Editing a minibinder against NrdH-redoxin

The target is bacterial NrdH-redoxin: MYMQIKIYSTPMCPYCHMLKDYLKGKGIQFEDINVATDEAAAEEMVKKSGQMGVPVSIIAKDDSTEEVIVGFDKARLNQILGIN

The starting binder is: DLRNEINRLAFFVDYQLLKFKRDVREEAEEKGVENGKEILKEVDKIQDEITKEMLKILEKFVKIDEKLNQ

Modelled complex:
């Protein structure tokens, strides 16, 4: 299954750094969206996640469905991305 | 929980700084300040300094959260 991953993050967010380091360590590519420099992206993140916290992961699948993960939720990331 | 509060604080501070930077840009344009680009670069440096220090502070709260969950 091909998936596109967007990570909404800010530079001051420690769990954002931990999430990105985790995905990099697994060899998983993602788009890093810095909401500290992009107001429209920040508003999109709030709209899609229903809350005002970072990180938020948007995982878009081939069937046009999206999974929204609030925070660094390793268990849910592993389940959706097939990480053992 | 504390992880959620850390996540929200990180977003809140950065989002407020983003709005502040926009407000500075708009005011410089309204007043016709001829060195507005350099002023915005100074705001960027201040934002970087705040970001660096806030990350250190929030990392301390991450360690507190880890202790609460051990």
């Amino acid at each position: 299954m091909y998936m596109q991953i967007k990570i909404y993050s800010t530079p001051m967010c420690p769990y954002c750094h931990m999430l990105k380091d985790y995905l990099k360590g697994k060899g998983i590519q993602f788009e890093d969206i810095n909401v500290a420099t992009d107001e429209a992206a920040a508003e999109e993140m709030v709209k899609k996640s229903g809350q005002m916290g970072v990180p938020v992961s948007i995982i878009a699948k081939d069937d046009s469905t999206e999974e929204v993960i609030v925070g660094f939720d390793k268990a849910r990331l592993n389940q959706i991305l097939g990480i053992n | 929980d504390l992880r959620n509060e850390i996540n929200r604080l990180a977003f809140f501070v950065d989002y407020q700084l983003l709005k502040f930077k926009r407000d500075v840009r708009e005011e410089a344009e309204e007043k016709g300040v001829e060195n507005g680009k350099e002023i915005l670069k100074e705001v960027d440096k201040i934002q970087d300094e705040i970001t660096k220090e806030m990350l250190k502070i929030l990392e301390k709260f991450v360690k507190i959260d880890e202790k609460l969950n051990q």

All structures here are computed, and calculation rather than experiment decides whether an edit strengthens binding, weakens it or leaves it alone.

The starting design is the first incumbent, meaning the best design so far. Its R3, in helix 1, rests against target Y15 and hydrogen-bonds to the backbone of target F72. How does R3L compare?

Result: Predicted affinity is far lower, and the mutant cannot be placed reliably on the target. A leucine side chain cannot form hydrogen bonds, so losing the link to F72 is a plausible cause.

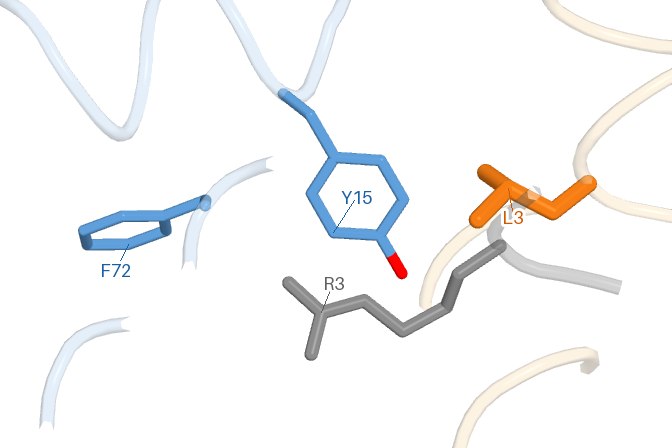
R3L beside target Y15 and F72, with the old side chain gray, the new one orange and target residues blue. Throughout, dashed lines are the polar contacts of just the one model drawn; the text follows the consensus of the predictions, so the two can differ.

What if the same arginine, touching target Y15 and F72, gives way to a flexible nonpolar side chain in R3M?

Result: This mutant is inferior by the score. M3 still meets target Y15 but makes no bond to F72. Binder V62 picks up target M18, while binder F11 and Y15 lose target G53 and A42, respectively. Methionine may mimic arginine's long stem better than leucine does, but it too lacks a polar tip.

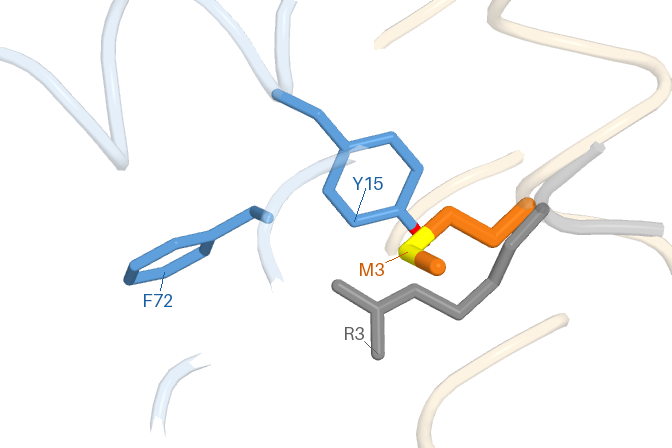
R3M with target Y15 and F72.

Farther along helix 1, binder L18 lies against target A36, T37 and E39. What does exchanging it for its isomer, L18I, do?

Result: The calculation strongly disfavors it and finds no dependable binding arrangement. Isoleucine branches closer to the backbone, which may suit both the helix and this patch less well.

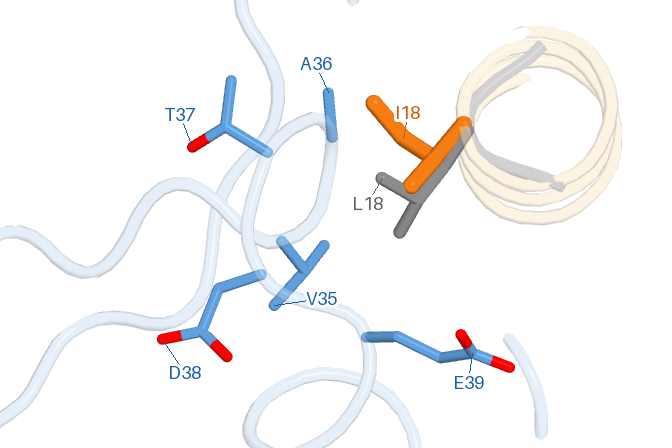
L18I overlaid on the incumbent's pose, near target V35 through E39.

In helix 2, binder T51 touches target P11 and M12, L55 touches target M12, P14 and H17, and L58 touches target P14. How do T51V, L55W and L58D fare together?

Result: They are far inferior by the score, and the binder's placement is uncertain. A charge against proline or a crowded tryptophan could be responsible, but the effects cannot be separated.

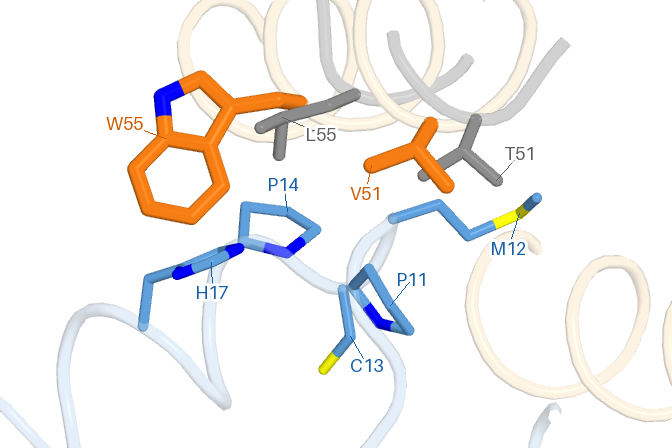
L55W and T51V overlaid on the incumbent's pose, with target P11, M12, P14 and H17.

Binder R8, in helix 1, only grazes target M52 and G53. What follows from R8N?

Result: Predicted affinity drops sharply, and no trustworthy complex emerges. Such faint contacts do not explain the loss, though asparagine's weaker tendency to form helices may contribute.

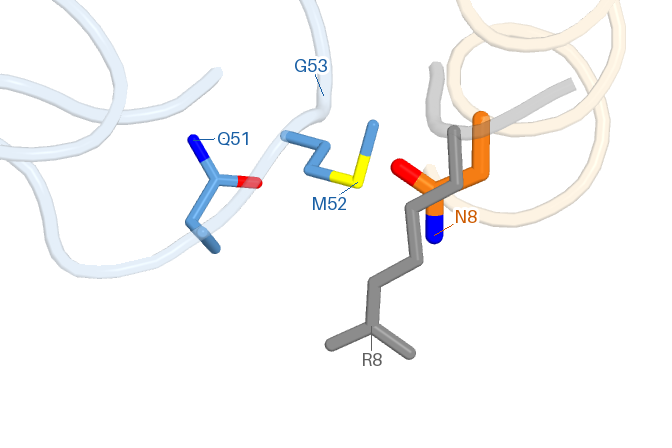
R8N near target Q51, M52 and G53.

Binder D14, in helix 1, hydrogen-bonds to target T10 and nestles against T10, M12 and A36. How does D14W compare?

Result: It is heavily disfavored by the calculation, with no settled pose. A large indole probably cannot fit where the short aspartate sits or reproduce its bond to T10.

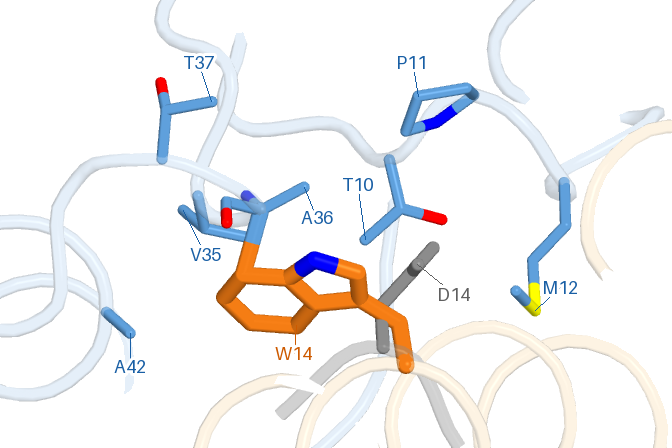
D14W among target T10, M12, V35 and A36.

Binder R8 brushes target M52 and G53, while in helix 2 Q47 brushes target A36 and L58 rests on target P14. What is the effect of R8E, Q47R and L58I together?

Result: The mutant is much inferior by the score, and its contacts cannot be read reliably. The charge changes or the altered branching beside P14 might matter, but no edit is isolated.

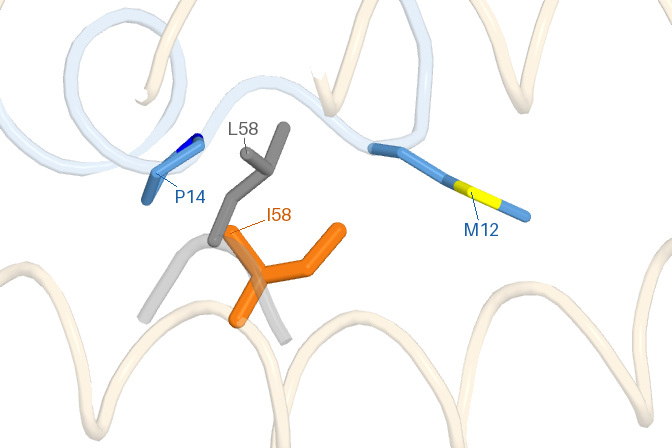
L58I with target M12 and P14.

Binder T51 sits against P11 and M12 in a target loop. What happens with an aromatic ring there, in T51F?

Result: Predicted affinity is much lower. The ring may fit poorly against the loop, but there is no credible pose to confirm this.

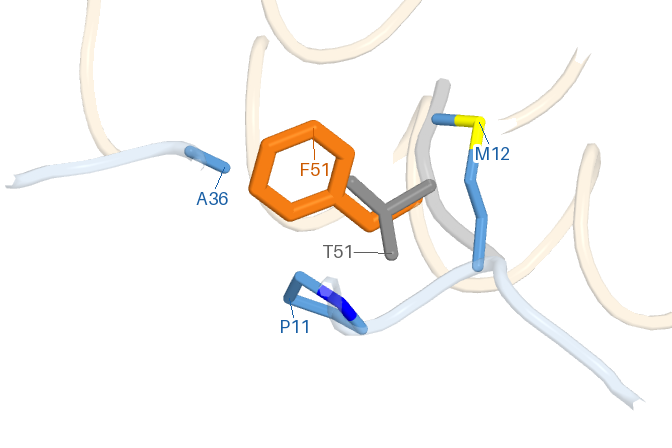
T51F with target P11, M12 and A36.

Binder R22, in helix 1, forms a salt bridge with target E39. How does R22M fare?

Result: The calculation disfavors it by a wide margin and leaves the binding mode unresolved. Neutral methionine cannot form a salt bridge, suggesting that the charge pair helps secure this end of the interface.

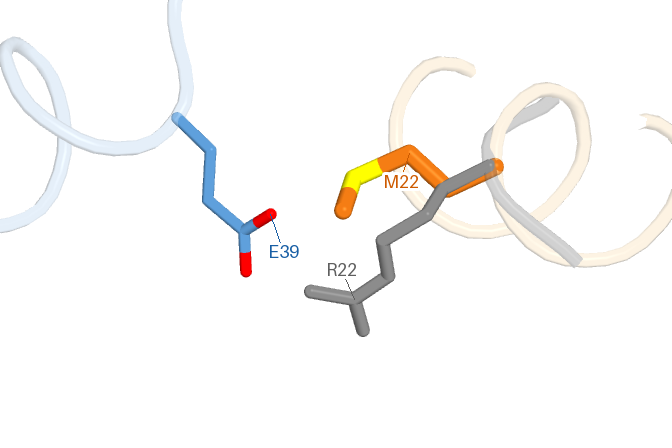
R22M overlaid on the incumbent's pose, beside target E39.

Binder I6, in helix 1, meets target P14 and Y15. Binder L18 meets target A36, T37 and E39, and binder L55 meets target M12, P14 and H17. What do I6Y, L18T and L55W do jointly?

Result: Predicted affinity falls steeply, with no well-defined complex. Three aliphatic side chains change size and shape at once, possibly spoiling the fit. L55W also appeared in an earlier disfavored mutant, but neither case tests it alone.

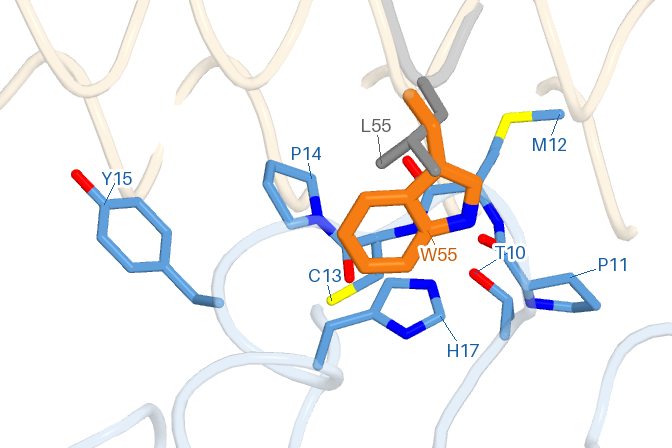
L55W overlaid on the incumbent's pose, with target M12, P14, Y15 and H17.

The incumbent is still the starting design, with T51 against target P11 and M12. What does T51W do?

Result: It is favored by the calculation and becomes the incumbent. W51 keeps both contacts and extends to target A36 and T37, although binder D65 loses its hydrogen bond to target Y15. Bridging two target loops may supply the gain. Given the phenylalanine result, the benefit seems to depend on tryptophan's particular reach or shape.

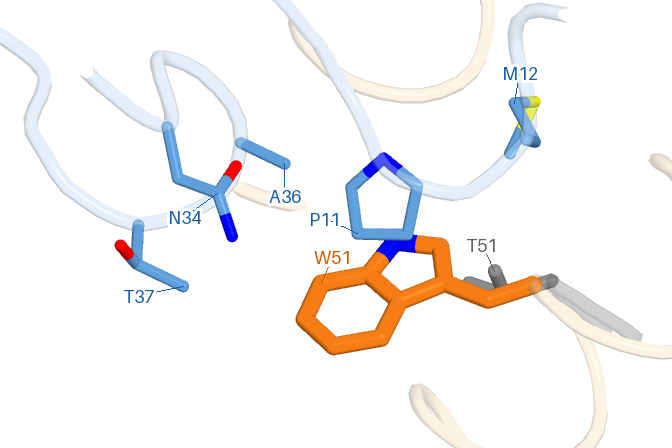
T51W with target P11, M12, A36 and T37.

Binder F11, in helix 1, is surrounded by target V35, A42, M45, V46, M52, G53 and V54. Binder D14 bonds to target T10 and touches M12 and A36, while binder E59, in helix 2, skims target P14. How do F11Q, D14E and E59Y compare?

Result: This mutant is far inferior by the score. Q11 only grazes target M52, G53 and V54, and binder N7 loses its backbone-to-backbone bond with V54, though another hydrogen bond replaces it. E14 retains the T10 bond and adds one to the target M12 backbone, and Y59 meets target P14 and M18. Emptying the hydrophobic pocket probably outweighs these additions, although F11Q is not tested alone.

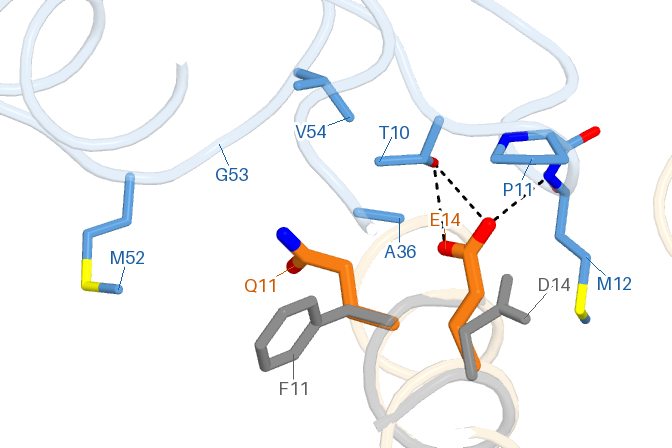
F11Q and D14E near target T10, M12, M52 and V54, with the old binder overlaid on the new pose.

Binder A10, in helix 1, touches target C13, F11 fills that hydrophobic pocket, and D14 bonds to target T10. What comes of A10Q, F11W and D14H?

Result: The calculation strongly disfavors the trio and yields no convincing placement. Enlarging three neighbors on one helix face may hold the binder off the target.

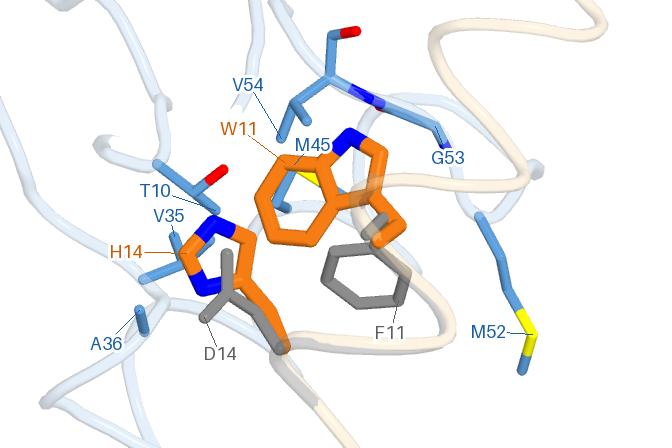
F11W and D14H overlaid on the incumbent's pose, with target T10, V35, M45 and V54.

In the W51 incumbent, binder R3 touches target Y15 but shows no bond to target F72. How does R3Q fare?

Result: Predicted affinity is higher, and Q3 joins W51 in the incumbent. Glutamine lies against target Y15 and F72 and hydrogen-bonds to the F72 backbone. Target Y15 also gains contact with binder N7 and recovers its bond to binder D65. Together with the leucine and methionine results, this suggests that position 3 benefits from a well-placed hydrogen-bonding group and needs no charge.

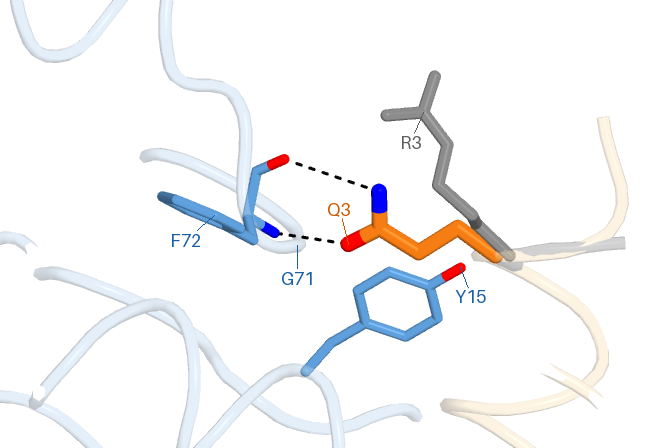
R3Q with target Y15, G71 and F72.

Binder K19, in helix 1, has no consistent contact with the target. What does K19L change?

Result: Predicted affinity is essentially unchanged, and the incumbent keeps its lysine. Leucine makes no lasting contact either, which probably explains the indifference.

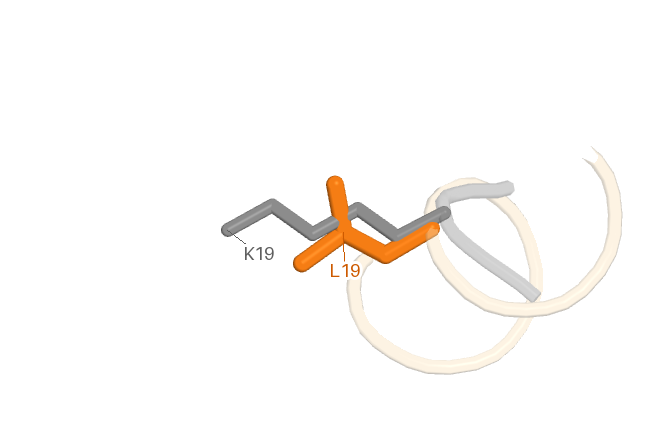
K19L, with no target residue near enough to draw.

Binder A28, later in helix 1, also has no regular partner on the target. What about A28L?

Result: The mutant is inferior by the score. L28 gains no steady partner, so interface contacts do not explain the decline. An effect on the binder's own fold is possible.

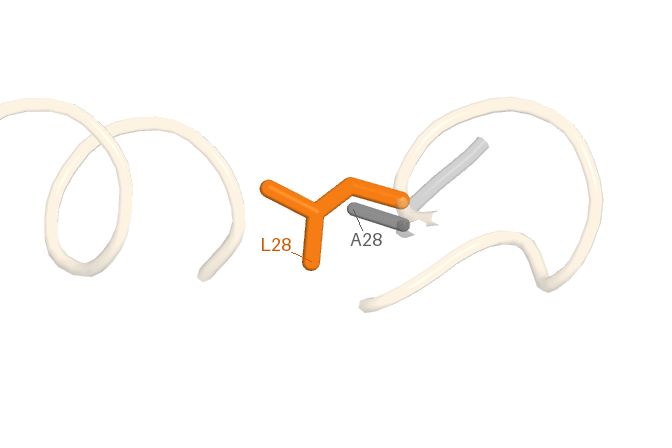
A28L, with no target residue within drawing range.

Binder D14 bonds to target T10 and touches M12 and A36, binder K19 has no steady partner, and binder W51 spans target P11, M12, A36 and T37. How do D14S, K19L and W51T fare together?

Result: The combination is superior by the score, and all three edits enter the incumbent. S14 keeps the T10 bond and the A36 contact but leaves M12. L19 grazes target E39, binder Y15 gains contact with E39, and T51 touches only target P11 and M12. Serine may help by keeping the bond without burying a charge. That is plausible because K19L alone was neutral and W51T undoes an earlier gain, but the edits may interact, so none can take the credit.

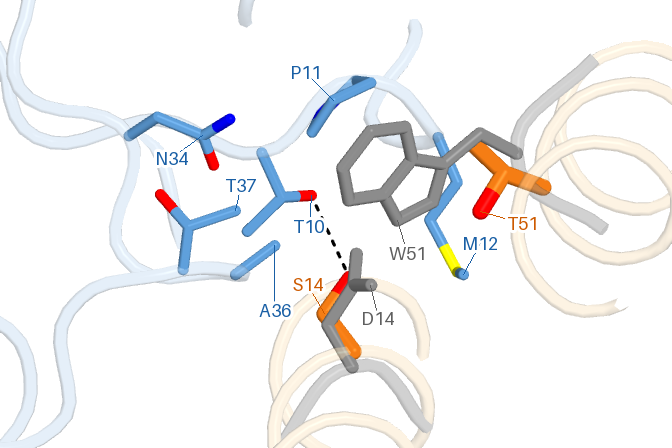
D14S and W51T with target T10, P11, M12, A36 and T37.

Binder R8 now lightly touches target Q51, M52 and G53. What is the effect of R8P?

Result: Predicted affinity is lower. P8 still skims M52 and G53, but binder N7 loses its backbone bond with target V54, and binder Y15 leaves target E39. Proline probably distorts the helix beside that bond. Asparagine is also a poor helix former, though this does not explain why it fared worse in the starting design.

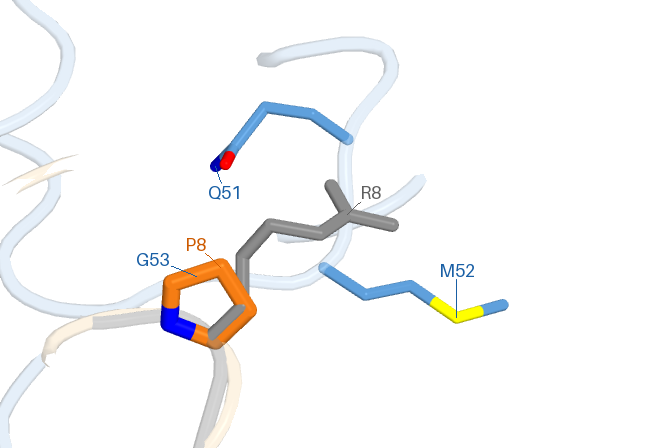
R8P near target Q51, M52 and G53.

Binder N7 touches target Y15 and V54 and shares a backbone bond with V54. Binder F11 occupies the hydrophobic pocket, and L58 rests on target P14. What do N7M, F11W and L58N do together?

Result: The calculation disfavors them, and the incumbent stands. M7 keeps the old contacts and adds target V70 and G71, and N58 stays on P14 while bonding to the target M12 backbone. Binder Y15 and Q47 gain hydrogen bonds to target E43 and the A36 backbone, respectively. However, W11 misses target V35 and A42, binder Q3 loses target F72, and binder I6 loses target P14. The new contacts seem not to repay these losses, though no single edit can be blamed.

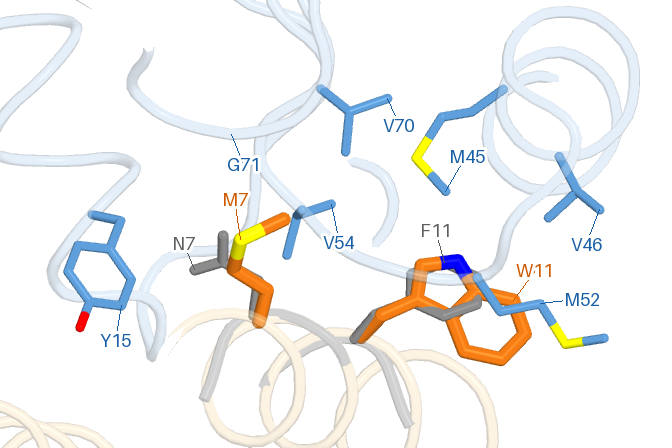
F11W and N7M with target Y15, M45, V54, V70 and G71.

The best design overall carries R3Q, D14S and K19L, with position 51 back at threonine, and its predicted affinity is far higher than that of the start. Its interface is modelled with confidence, and its sequence is: DLQNEINRLAFFVSYQLLLFKRDVREEAEEKGVENGKEILKEVDKIQDEITKEMLKILEKFVKIDEKLNQ

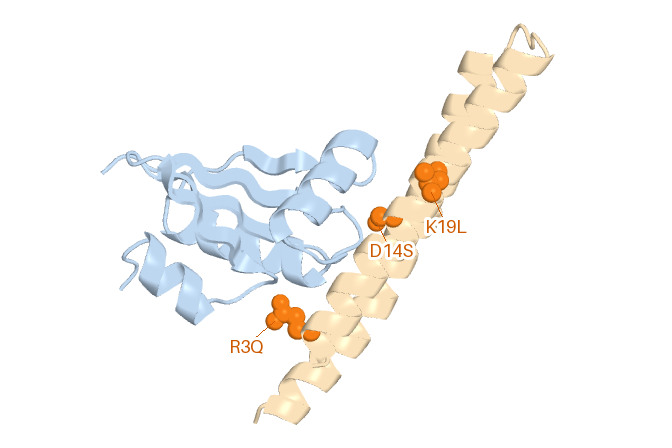
The whole final complex, with the target pale blue, the binder pale orange and side chains that differ from the start as orange spheres.

Against this target, the predictions favor a binder whose first helix places F11 in the hydrophobic pocket around target V35, M45 and V54, with polar links on either side. These are glutamine at binder position 3 for the target F72 backbone, the backbone of position 7 for target V54, a small hydrogen-bonding side chain at 14 for target T10, and arginine at 22 for target E39. Leucine at 18 suits the target stretch from A36 to E39. Binder I6, M54, L55, L58 and V62 give nonpolar cover to the target surface formed by M12, P14 and Y15, and position 51 accepts threonine or tryptophan.

The predictions argue against leucine or methionine at binder position 3, tryptophan at 14, isoleucine at 18, methionine at 22 and phenylalanine at 51. Replacing F11, L55 or L58 also looks risky, although that evidence comes only from combined edits. Even positions with little or no target contact call for care, since asparagine or proline at 8 and leucine at 28 all lower predicted affinity.